# Reading an Exposed Strand: Binder Design on a Hydrolase-Family Protein

Let's start with the chemistry of the site. Our target is a fumarylacetoacetate hydrolase family protein from Actinomycetes, and the surface we want to cover is mixed. A strand offers backbone hydrogen bonds, greasy side chains sit beside it, acidic residues are scattered around it, and a flexible loop rich in glycine and serine runs along one side. A binder has to satisfy all of these at once, and a side chain that suits one patch can be wrong a few ångströms away.

Everything I describe, poses and outcomes alike, is computed; nothing has been measured.

The target sequence: AQMVNYRSHAKDSGFTGDIPPTFFRKASGSVSGPHDTIIRPAHVKFLDYEVELGLVMGATLPVGTVVEEQDLPRYVAGLVLTNDVSARDVQLTKTQFYESKSYPTFTPTGPYLALLEPEDFTHLLNLRLRLSVNGVSRQDRTLADMIVRPAQALTLLARFQTLAPGDLLLTGTPGGTALKAPPKAAEKIGALLPPALKWKAFFKGQAKNPKYLRNGDLITATIATPDGRIDLGEQRTPIADAS

The starting binder, a 94-residue minibinder: GSEELEELQRKIREAGERYLPGDEKIKNAVAVADLAKEYFKRVGYPRVKKIENVIPVEEKDGKRTLHLKVYVLPDGEKELIKVFEDTFTFDLNN

Computed backbone of the complex, before any changes:
């Protein structure tokens, strides 16, 4: 998965400069169906959503390969709708995102694998990513807001790994997640605090945020071009607390 | 012909019955897509454009259900045609 790959998400997250391309893994066991219930682990208070376009590889991409835009049809079999579900209280207190994003049910995928022909790739920037919680819109951006686009992302990944047919790359989420950077005044005050107190104050503020996912919530998400040329269907995933 | 369609359906069913953890289900979807593309290329039919419900979409009573549908788009047409549909049920306790 790509970290902070939409301009609107970078702004929401408080980034003010260049963002280096960064990737992280989600455990394969996190992949779930497009209508499966998302289970919030008992220790997680700040459960968050992230609609993301998924690239499904159709061919081996060897280490050292440079991928140009015209090469995408050679390597990418198709697209899926994904949700990069995140446990923010685990994510923000750890150096790695692996645990926070890897619980079972944290990668709803599908319902469609849309198989692309070469000409379809010229329409990628028109893809509109939408996510709502209980009918209230939370995320709504096009792929044009993306920072590191698919050909560049694959080139960067190929610098250190091989990709194989069926491998899945989540390409980042647009703005509108529940997690947001604190106001600038609060950031300046927080910078004066010891780290432990800074985190305590931050999470106390986050507890007041009504946008974090709760038992009984329903997420709906879609990715499609306006003309329907590429249509990844609809996910409908309810939230339930772990028993 | 019908013999070739039956072979495709059998191979797609075999791919769907191999329930695998996580991203292995997506590898099954790619394998299904490759099988369908080769079959329809051989018989001159339109290209495969969409595979639906490649990840199990139901979990009930210790079982998970996959509703697998494969769609093609004929040359010159704007609407997809469903060329395969089957349902597989997996016991999560196995």
């Amino acid at each position: 998965a790509q970290m902070v790959n939409y301009r609107s998400h970078a702004k929401d997250s408080g980034f003010t400069g260049d963002i280096p391309p960064t990737f992280f893994r989600k455990a394969s066991g996190s992949v779930s169906g497009p209508h499966d219930t998302i289970i919030r682990p008992a220790h997680v208070k700040f459960l968050d959503y992230e609609v993301e376009l998924g690239l499904v590889m159709g061919a081996t991409l060897p280490v050292g390969t440079v991928v140009e835009e015209q090469d995408l049809p050679r390597y990418v079999a198709g697209l899926v709708l994904t949700n990069d579900v995140s446990a923010r209280d685990v994510q923000l207190t750890k150096t790695q995102f692996y645990e926070s994003k890897s619980y079972p049910t944290f990668t709803p995928t599908g319902p469609y694998l849309a198989l692309l022909e070469p000409e379809d790739f010229t329409h990628l920037l028109n893809l509109r990513l939408r996510l709502s919680v209980n009918g209230v819109s939370r995320q709504d951006r096009t792929l044009a807001d993306m920072i590191v686009r698919p050909a560049q992302a694959l080139t960067l990944l190929a610098r250190f790994q091989t990709l194989a047919p069926g491998d899945l790359l989540l390409t980042g989420t647009p703005g509108g997640t529940a997690l947001k950077a604190p106001p600038k005044a609060a950031e300046k005050i927080g910078a004066l605090l010891p780290p432990a107190l800074k985190w305590k104050a931050f999470f106390k503020g986050q507890a007041k945020n009504p946008k974090y996912l709760r038992n009984g919530d329903l997420i709906t998400a879609t990715i499609a071009t306006p003309d329907g040329r590429i249509d990844l269907g609809e996910q409908r995933t309810p939230i339930a607390d772990a028993s | 012909g019908s013999e070739e369609l039956e072979e495709l359906q059998r191979k797609i069913r075999e791919a769907g019955e191999r329930y695998l953890p996580g991203d292995e289900k997506i590898k099954n979807a790619v394998a299904v897509a490759d099988l369908a593309k080769e079959y329809f290329k051989r018989v001159g039919y339109p290209r495969v454009k969409k595979i639906e419900n490649v990840i199990p979409v139901e979990e009930k009573d210790g079982k998970r259900t996959l509703h697998l549908k494969v769609y093609v788009l004929p040359d010159g047409e704007k609407e997809l045609i469903k060329v395969f549909e089957d349902t597989f049920t997996f016991d999560l306790n196995n």

In the starting model, the binder's first strand pairs with the target strand through backbone hydrogen bonds from K49 to L115 and I51 to L113. Binder K49 also forms a salt bridge with target D120. The second helix sets I26 against target V56, G166 and L168, while the loop after the strand reaches the target's V31–P34 loop.

## The paired strand and the loop after it

The first mutant is K37R/I51K, one substitution on helix 2 and one in the middle of the pairing strand. The model predicts a large loss, and the working design stays as it was. Binder I51 had rested on target L113 and L115, with K37 only near L115; the mutant has no pose the model trusts. A charged lysine between two leucines is a plausible cost, but the two changes come together, so neither can be blamed alone.

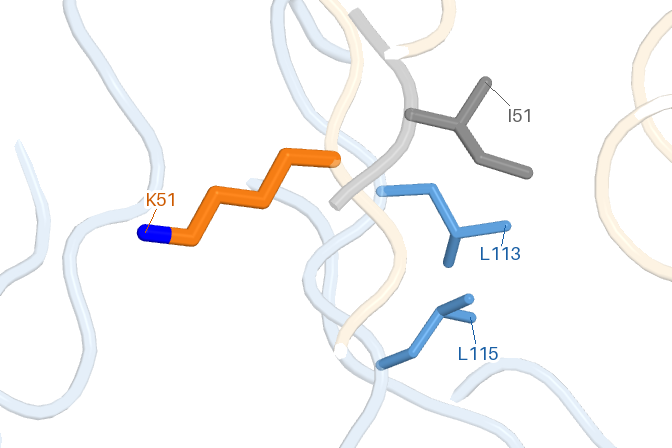
Close-up of I51K laid onto the earlier pose, with the old side chain gray, the new one orange, and target L113 and L115 blue. Each close-up shows one of several predicted models, with close polar atoms joined by dashes; the description keeps to bonds found in a majority of the models.

Next comes I55Q, in the loop just past that strand. This mutant is much less likely to bind, by the model, and is set aside. Isoleucine had nestled against target V31, S32, G33 and T109, and with glutamine no reliable placement remains. Probably a polar amide is a poor replacement for a greasy side chain here.

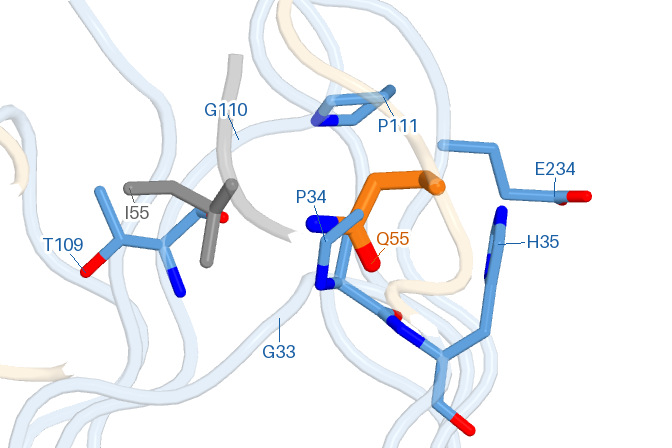
Close-up of I55Q laid onto the earlier pose, with target G33, P34, H35, T109, G110, P111 and E234.

## The acidic corner and the second helix

R47E reverses a charge in the loop leading into the strand. The modelled interface deteriorates badly, and arginine stays. Binder R47 had lain against target E117; the glutamate version gives no dependable pose. Two negative charges facing each other would likely repel.

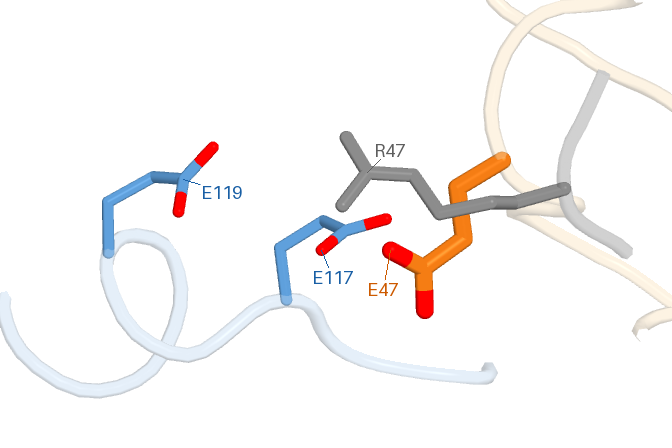
Close-up of R47E, with target E117 and E119.

On helix 2, V30N swaps a small hydrophobic residue for a polar one. It is a far poorer predicted binder, so V30 remains. The valine had made only light contact with target V56, M57, L113 and G166, and the mutant's pose can't be trusted. The likely problem is a polar group placed among mostly nonpolar neighbors.

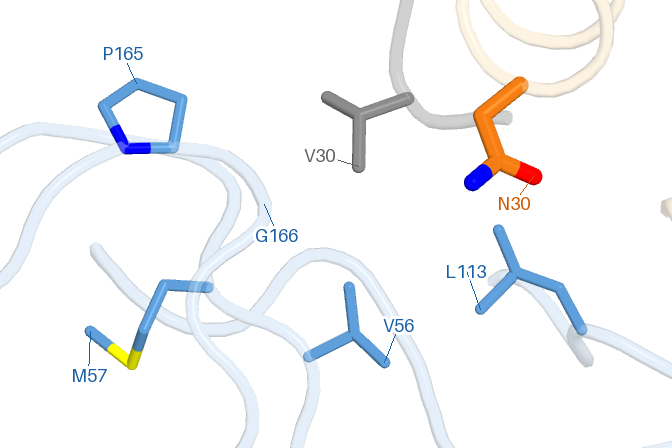
Close-up of V30N laid onto the earlier pose, with target V56, M57, L113, P165 and G166.

## Loop ends and the charged strand

G1S/P56T pairs a change at the binder's very first residue with one in the loop beyond the strand. A large predicted loss follows, and neither substitution is kept. G1 had no steady contact with the target, and P56 only grazed target G33 and D36. The mutant's placement is unreliable, and such slight contacts don't explain so big a drop.

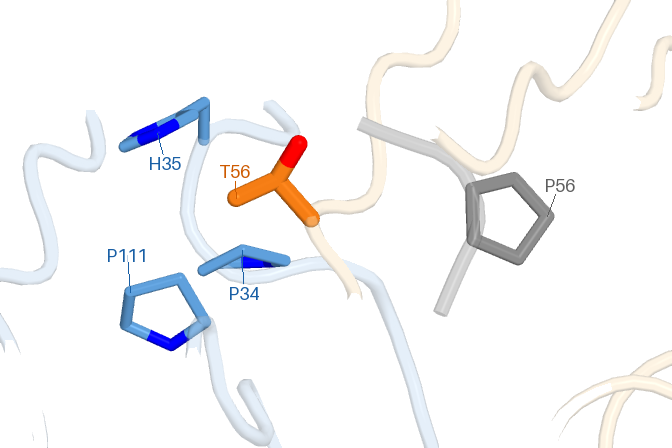
Close-up of P56T laid onto the earlier pose, with target P34, H35 and P111.

K49R/E52Q changes two residues on the pairing strand. Predicted binding hardly moves, and the working design is unchanged. R49 keeps the backbone pairing with target L115 and the salt bridge with D120, and its side chain adds hydrogen bonds to the backbone of L115 and R229. Q52 still lies against target Y112, as E52 did. Keeping the positive charge at 49 may be why so little changes.

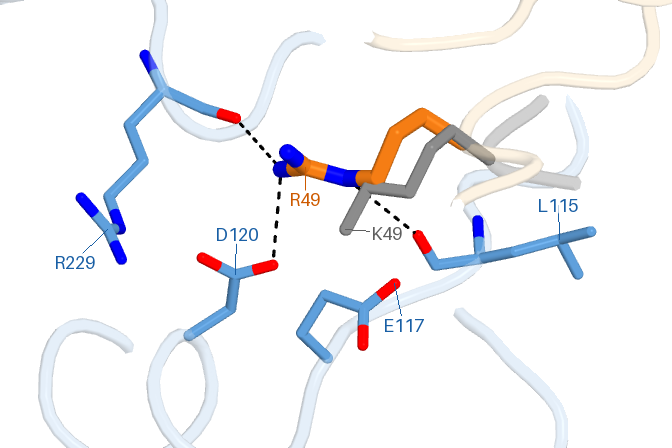
Close-up of K49R, with target L115, E117, D120 and R229.

R47K/V57S works in the loops on either side of the strand. Here the model gives a large predicted gain, and both substitutions are carried forward. K47 touches target E117 and E119 only lightly, where R47 had lain against E117. V57 had rested on target P34 and H35; S57 instead makes a side-chain hydrogen bond to the backbone of H35. Elsewhere, binder D23 gains a backbone pairing with target S28, while I55 gives up S32 and G33. A small polar group may suit the exposed backbone at H35, but the gain belongs to the pair.

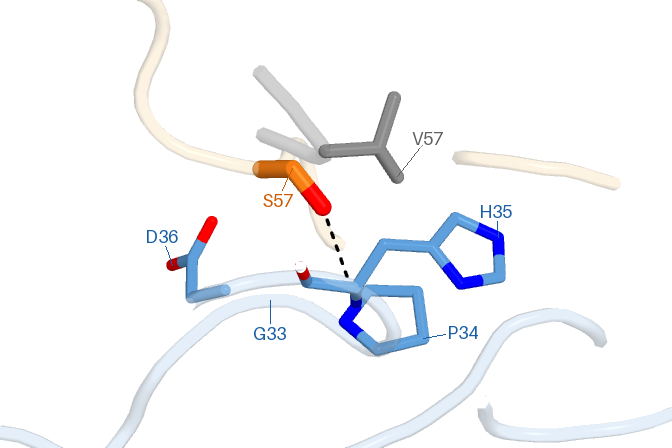
Close-up of V57S, with target G33, P34, H35 and D36.

## Around the glycine loop and the tyrosine

From this new working design, G22M/V54R enlarges two loop residues. It is far less likely to bind, by the model, and is dropped. G22 had sat lightly by target S28, G29 and V31, and V54 by P111 and L113; now no pose holds up. Extra bulk at 22 and a charge near L113 are both suspects, and the pair can't separate them.

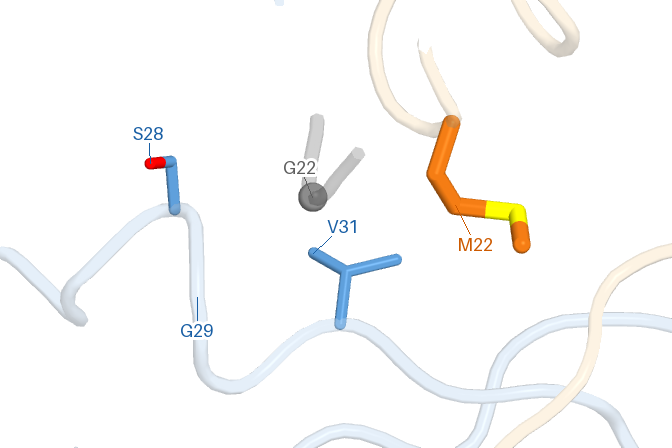
Close-up of G22M laid onto the earlier pose, with target S28, G29 and V31.

K50E reverses a charge on the pairing strand. The predicted loss is large, so lysine stays. K50 had stretched along target Y112, and the glutamate mutant has no believable pose. A negative charge is probably unwelcome on an edge that also carries target E117 and D120.

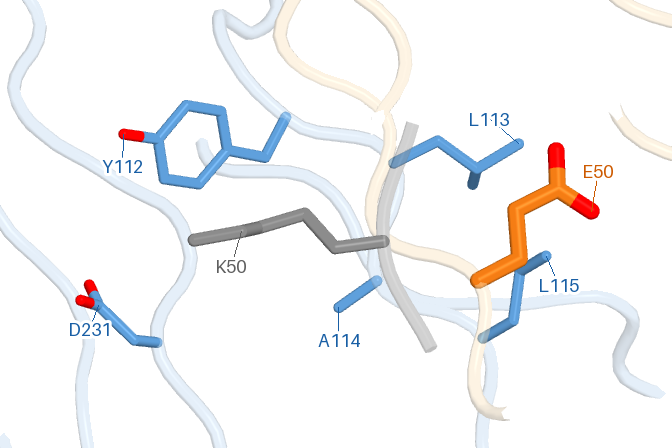
Close-up of K50E laid onto the earlier pose, with target Y112, L113, A114, L115 and D231.

I55V/S57T makes two modest changes in the loop after the strand. The result is a poorer predicted binder, by a plain margin, and the working design stands. V55 actually touches more of the target: S32 and G33 as well as T109. But T57 now leans on H35 without the hydrogen bond to its backbone, and the D23 pairing with target S28 disappears. Those lost polar contacts may outweigh the added ones, though the two substitutions can't be told apart.

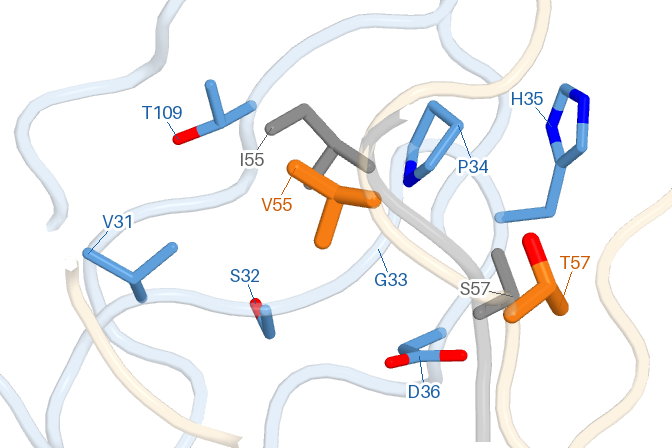
Close-up of I55V and S57T, with target V31, S32, G33, P34, H35, D36 and T109.

## The serine–glycine turn and L115

D23N/E58L removes two negative charges from separate binder loops. Predicted binding gets plainly worse, and neither change is kept. N23 still touches target S28 but loses the backbone pairing there. L58 keeps its backbone hydrogen bond to target D36. I55 regains S32 and G33, while K27 leaves G166 and S57 loses its bond to H35. Which substitution does the harm is unresolved.

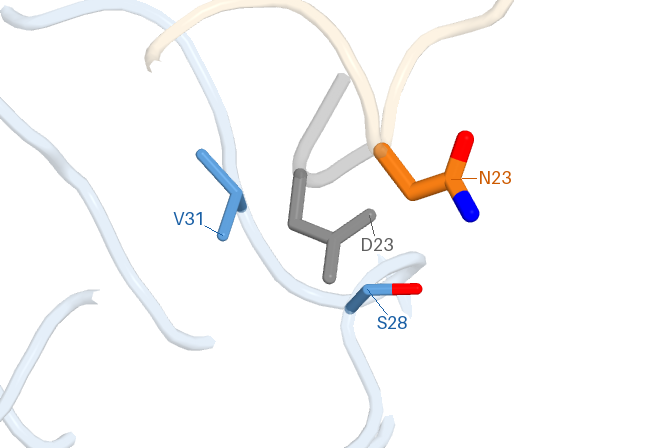
Close-up of D23N, with target S28 and V31.

V48L adds a little bulk just before the strand. For so small a change, the predicted loss is large, and valine stays. L48 still rests on target L115, as V48 did. What goes is farther off: the D23 pairing with S28, the I55 contact with T109, and the S57 bond to H35. Perhaps the larger side chain shifts the binder slightly.

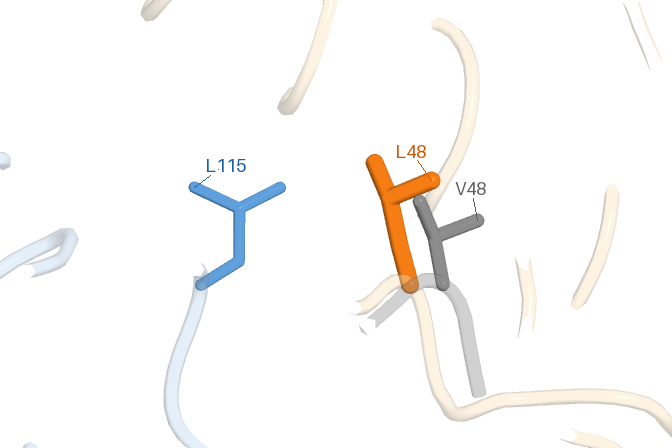
Close-up of V48L, with target L115.

D23H returns to the loop before helix 2. This time the modelled interface improves greatly, and histidine joins the working design. D23 had paired with and touched target S28; H23 rests on G29 instead. Next door, K25 settles on target V31 and hydrogen-bonds to its backbone, and K47 now lies against E117. S57 loses its bond to H35, so the gain comes despite that. Histidine's broader ring may suit the glycine surface better than a short acid.

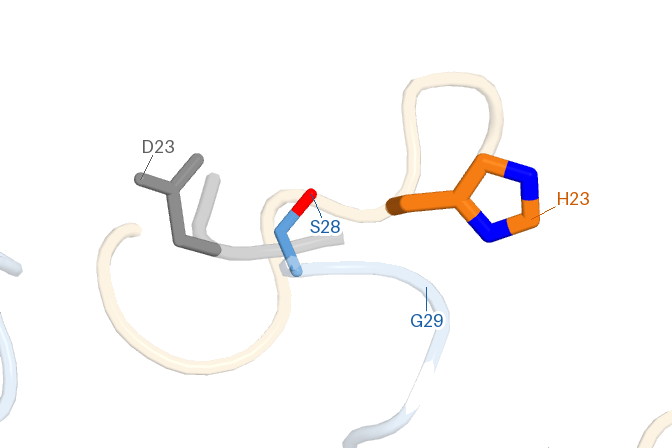
Close-up of D23H, the old binder laid onto the new pose, with target S28 and G29.

## Residues behind and beside the contact surface

D34N sits on helix 2, and its side chain has no steady contact with the target. The model nonetheless predicts a large loss, and D34 stays. H23 leaves G29, and K25 loses both its contacts with V31. Why removing this charge should matter so far from the target, the contacts don't say.

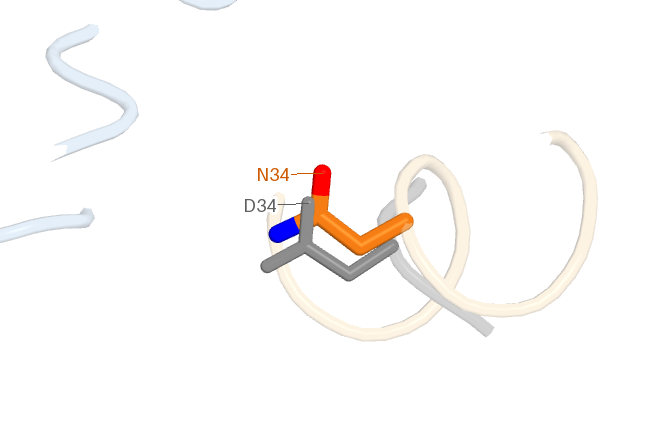
Close-up of D34N, with no target residue close enough to be drawn.

E58L now comes alone, in the loop after the strand. It is a much poorer predicted binder, and glutamate remains. This is puzzling, since E58 sits near the like-charged target D36, and L58 keeps the backbone hydrogen bond there. H23 even gains a hydrogen bond to S28, K47 a salt bridge with E119, and I51 a contact with L113. Yet the G29 and V31 contacts of H23 and K25 vanish, and nothing local explains the size of the loss.

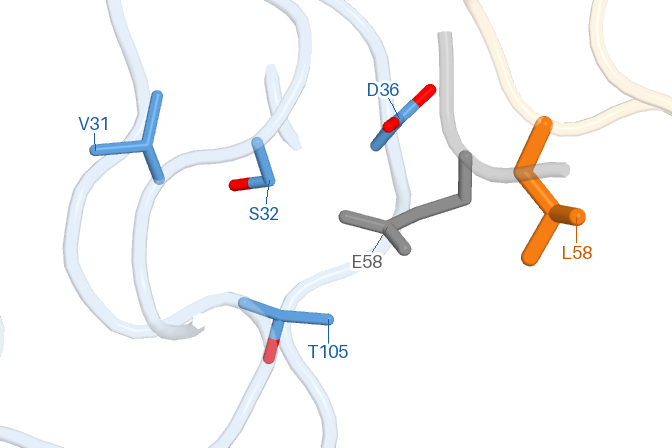
Close-up of E58L, with target V31, S32, D36 and T105.

I51L/D86Y combines a conservative swap on the pairing strand with a change on strand 3, away from the target. A large loss is predicted, and both are rejected. L51 keeps the pairing with L113 and the contact with L115. H23 pairs with S28 and bonds to the backbone of G166, and I26 reaches V31, but H23 leaves G29 and K25 releases V31. The contacts don't show which substitution is at fault.

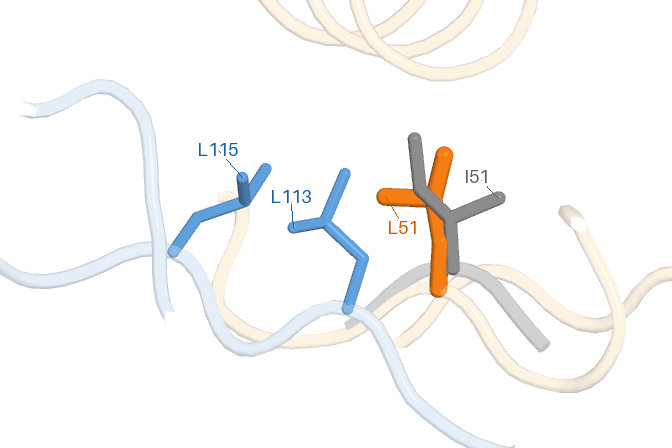
Close-up of I51L, with target L113 and L115.

L5E puts a charge on helix 1, which doesn't steadily touch the target. Again the model expects much weaker binding, and leucine stays. The H23 contact with G29 and both K25 contacts with V31 are lost. A charge replacing a leucine may disturb the binder's own packing.

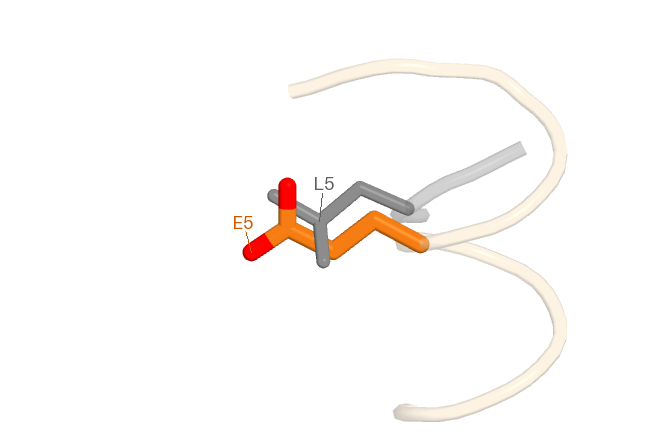
Close-up of L5E, the old binder laid onto the new pose, with no target residue close enough to be drawn.

## The whole interface

The best design overall is therefore the one carrying R47K, V57S and D23H, a far better predicted binder than the starting one: GSEELEELQRKIREAGERYLPGHEKIKNAVAVADLAKEYFKRVGYPKVKKIENVIPSEEKDGKRTLHLKVYVLPDGEKELIKVFEDTFTFDLNN

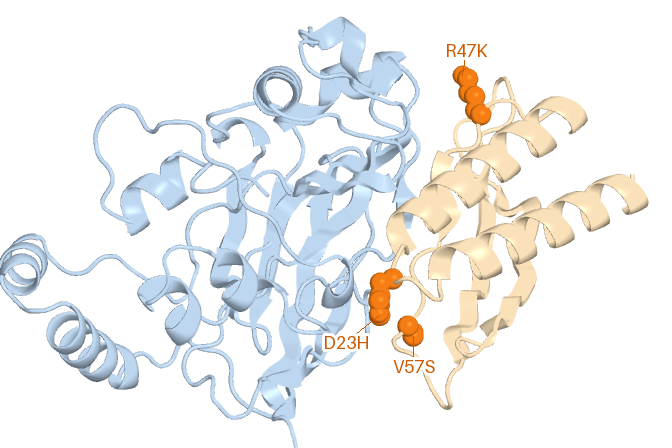
The whole final complex, with the target pale blue, the binder pale orange, and the side chains that differ from the start shown as orange spheres.

So what does this target want, as far as the predictions go? They favor a strand that pairs with L113 and L115, with a positive residue at 49 facing D120; lysine and arginine look about equal there. Position 50 favors lysine beside Y112, and 47 a positive charge near E117. Both do badly as glutamate.

Greasy positions should stay greasy: valine at 30 and isoleucine at 55, where polar swaps are predicted to be costly. At 48, even valine to leucine is too much. Position 51 probably wants isoleucine, though its replacements were only tried in company.

Toward the glycine-rich loop, histidine at 23 is favored, with K25 reaching V31. Serine at 57 arrives in a winning pair and threonine in a losing one, so its own share stays open. Finally, leave E58, D34 and L5 alone. Changing any of them is predicted to cost a great deal, even though the last two never steadily touch the target.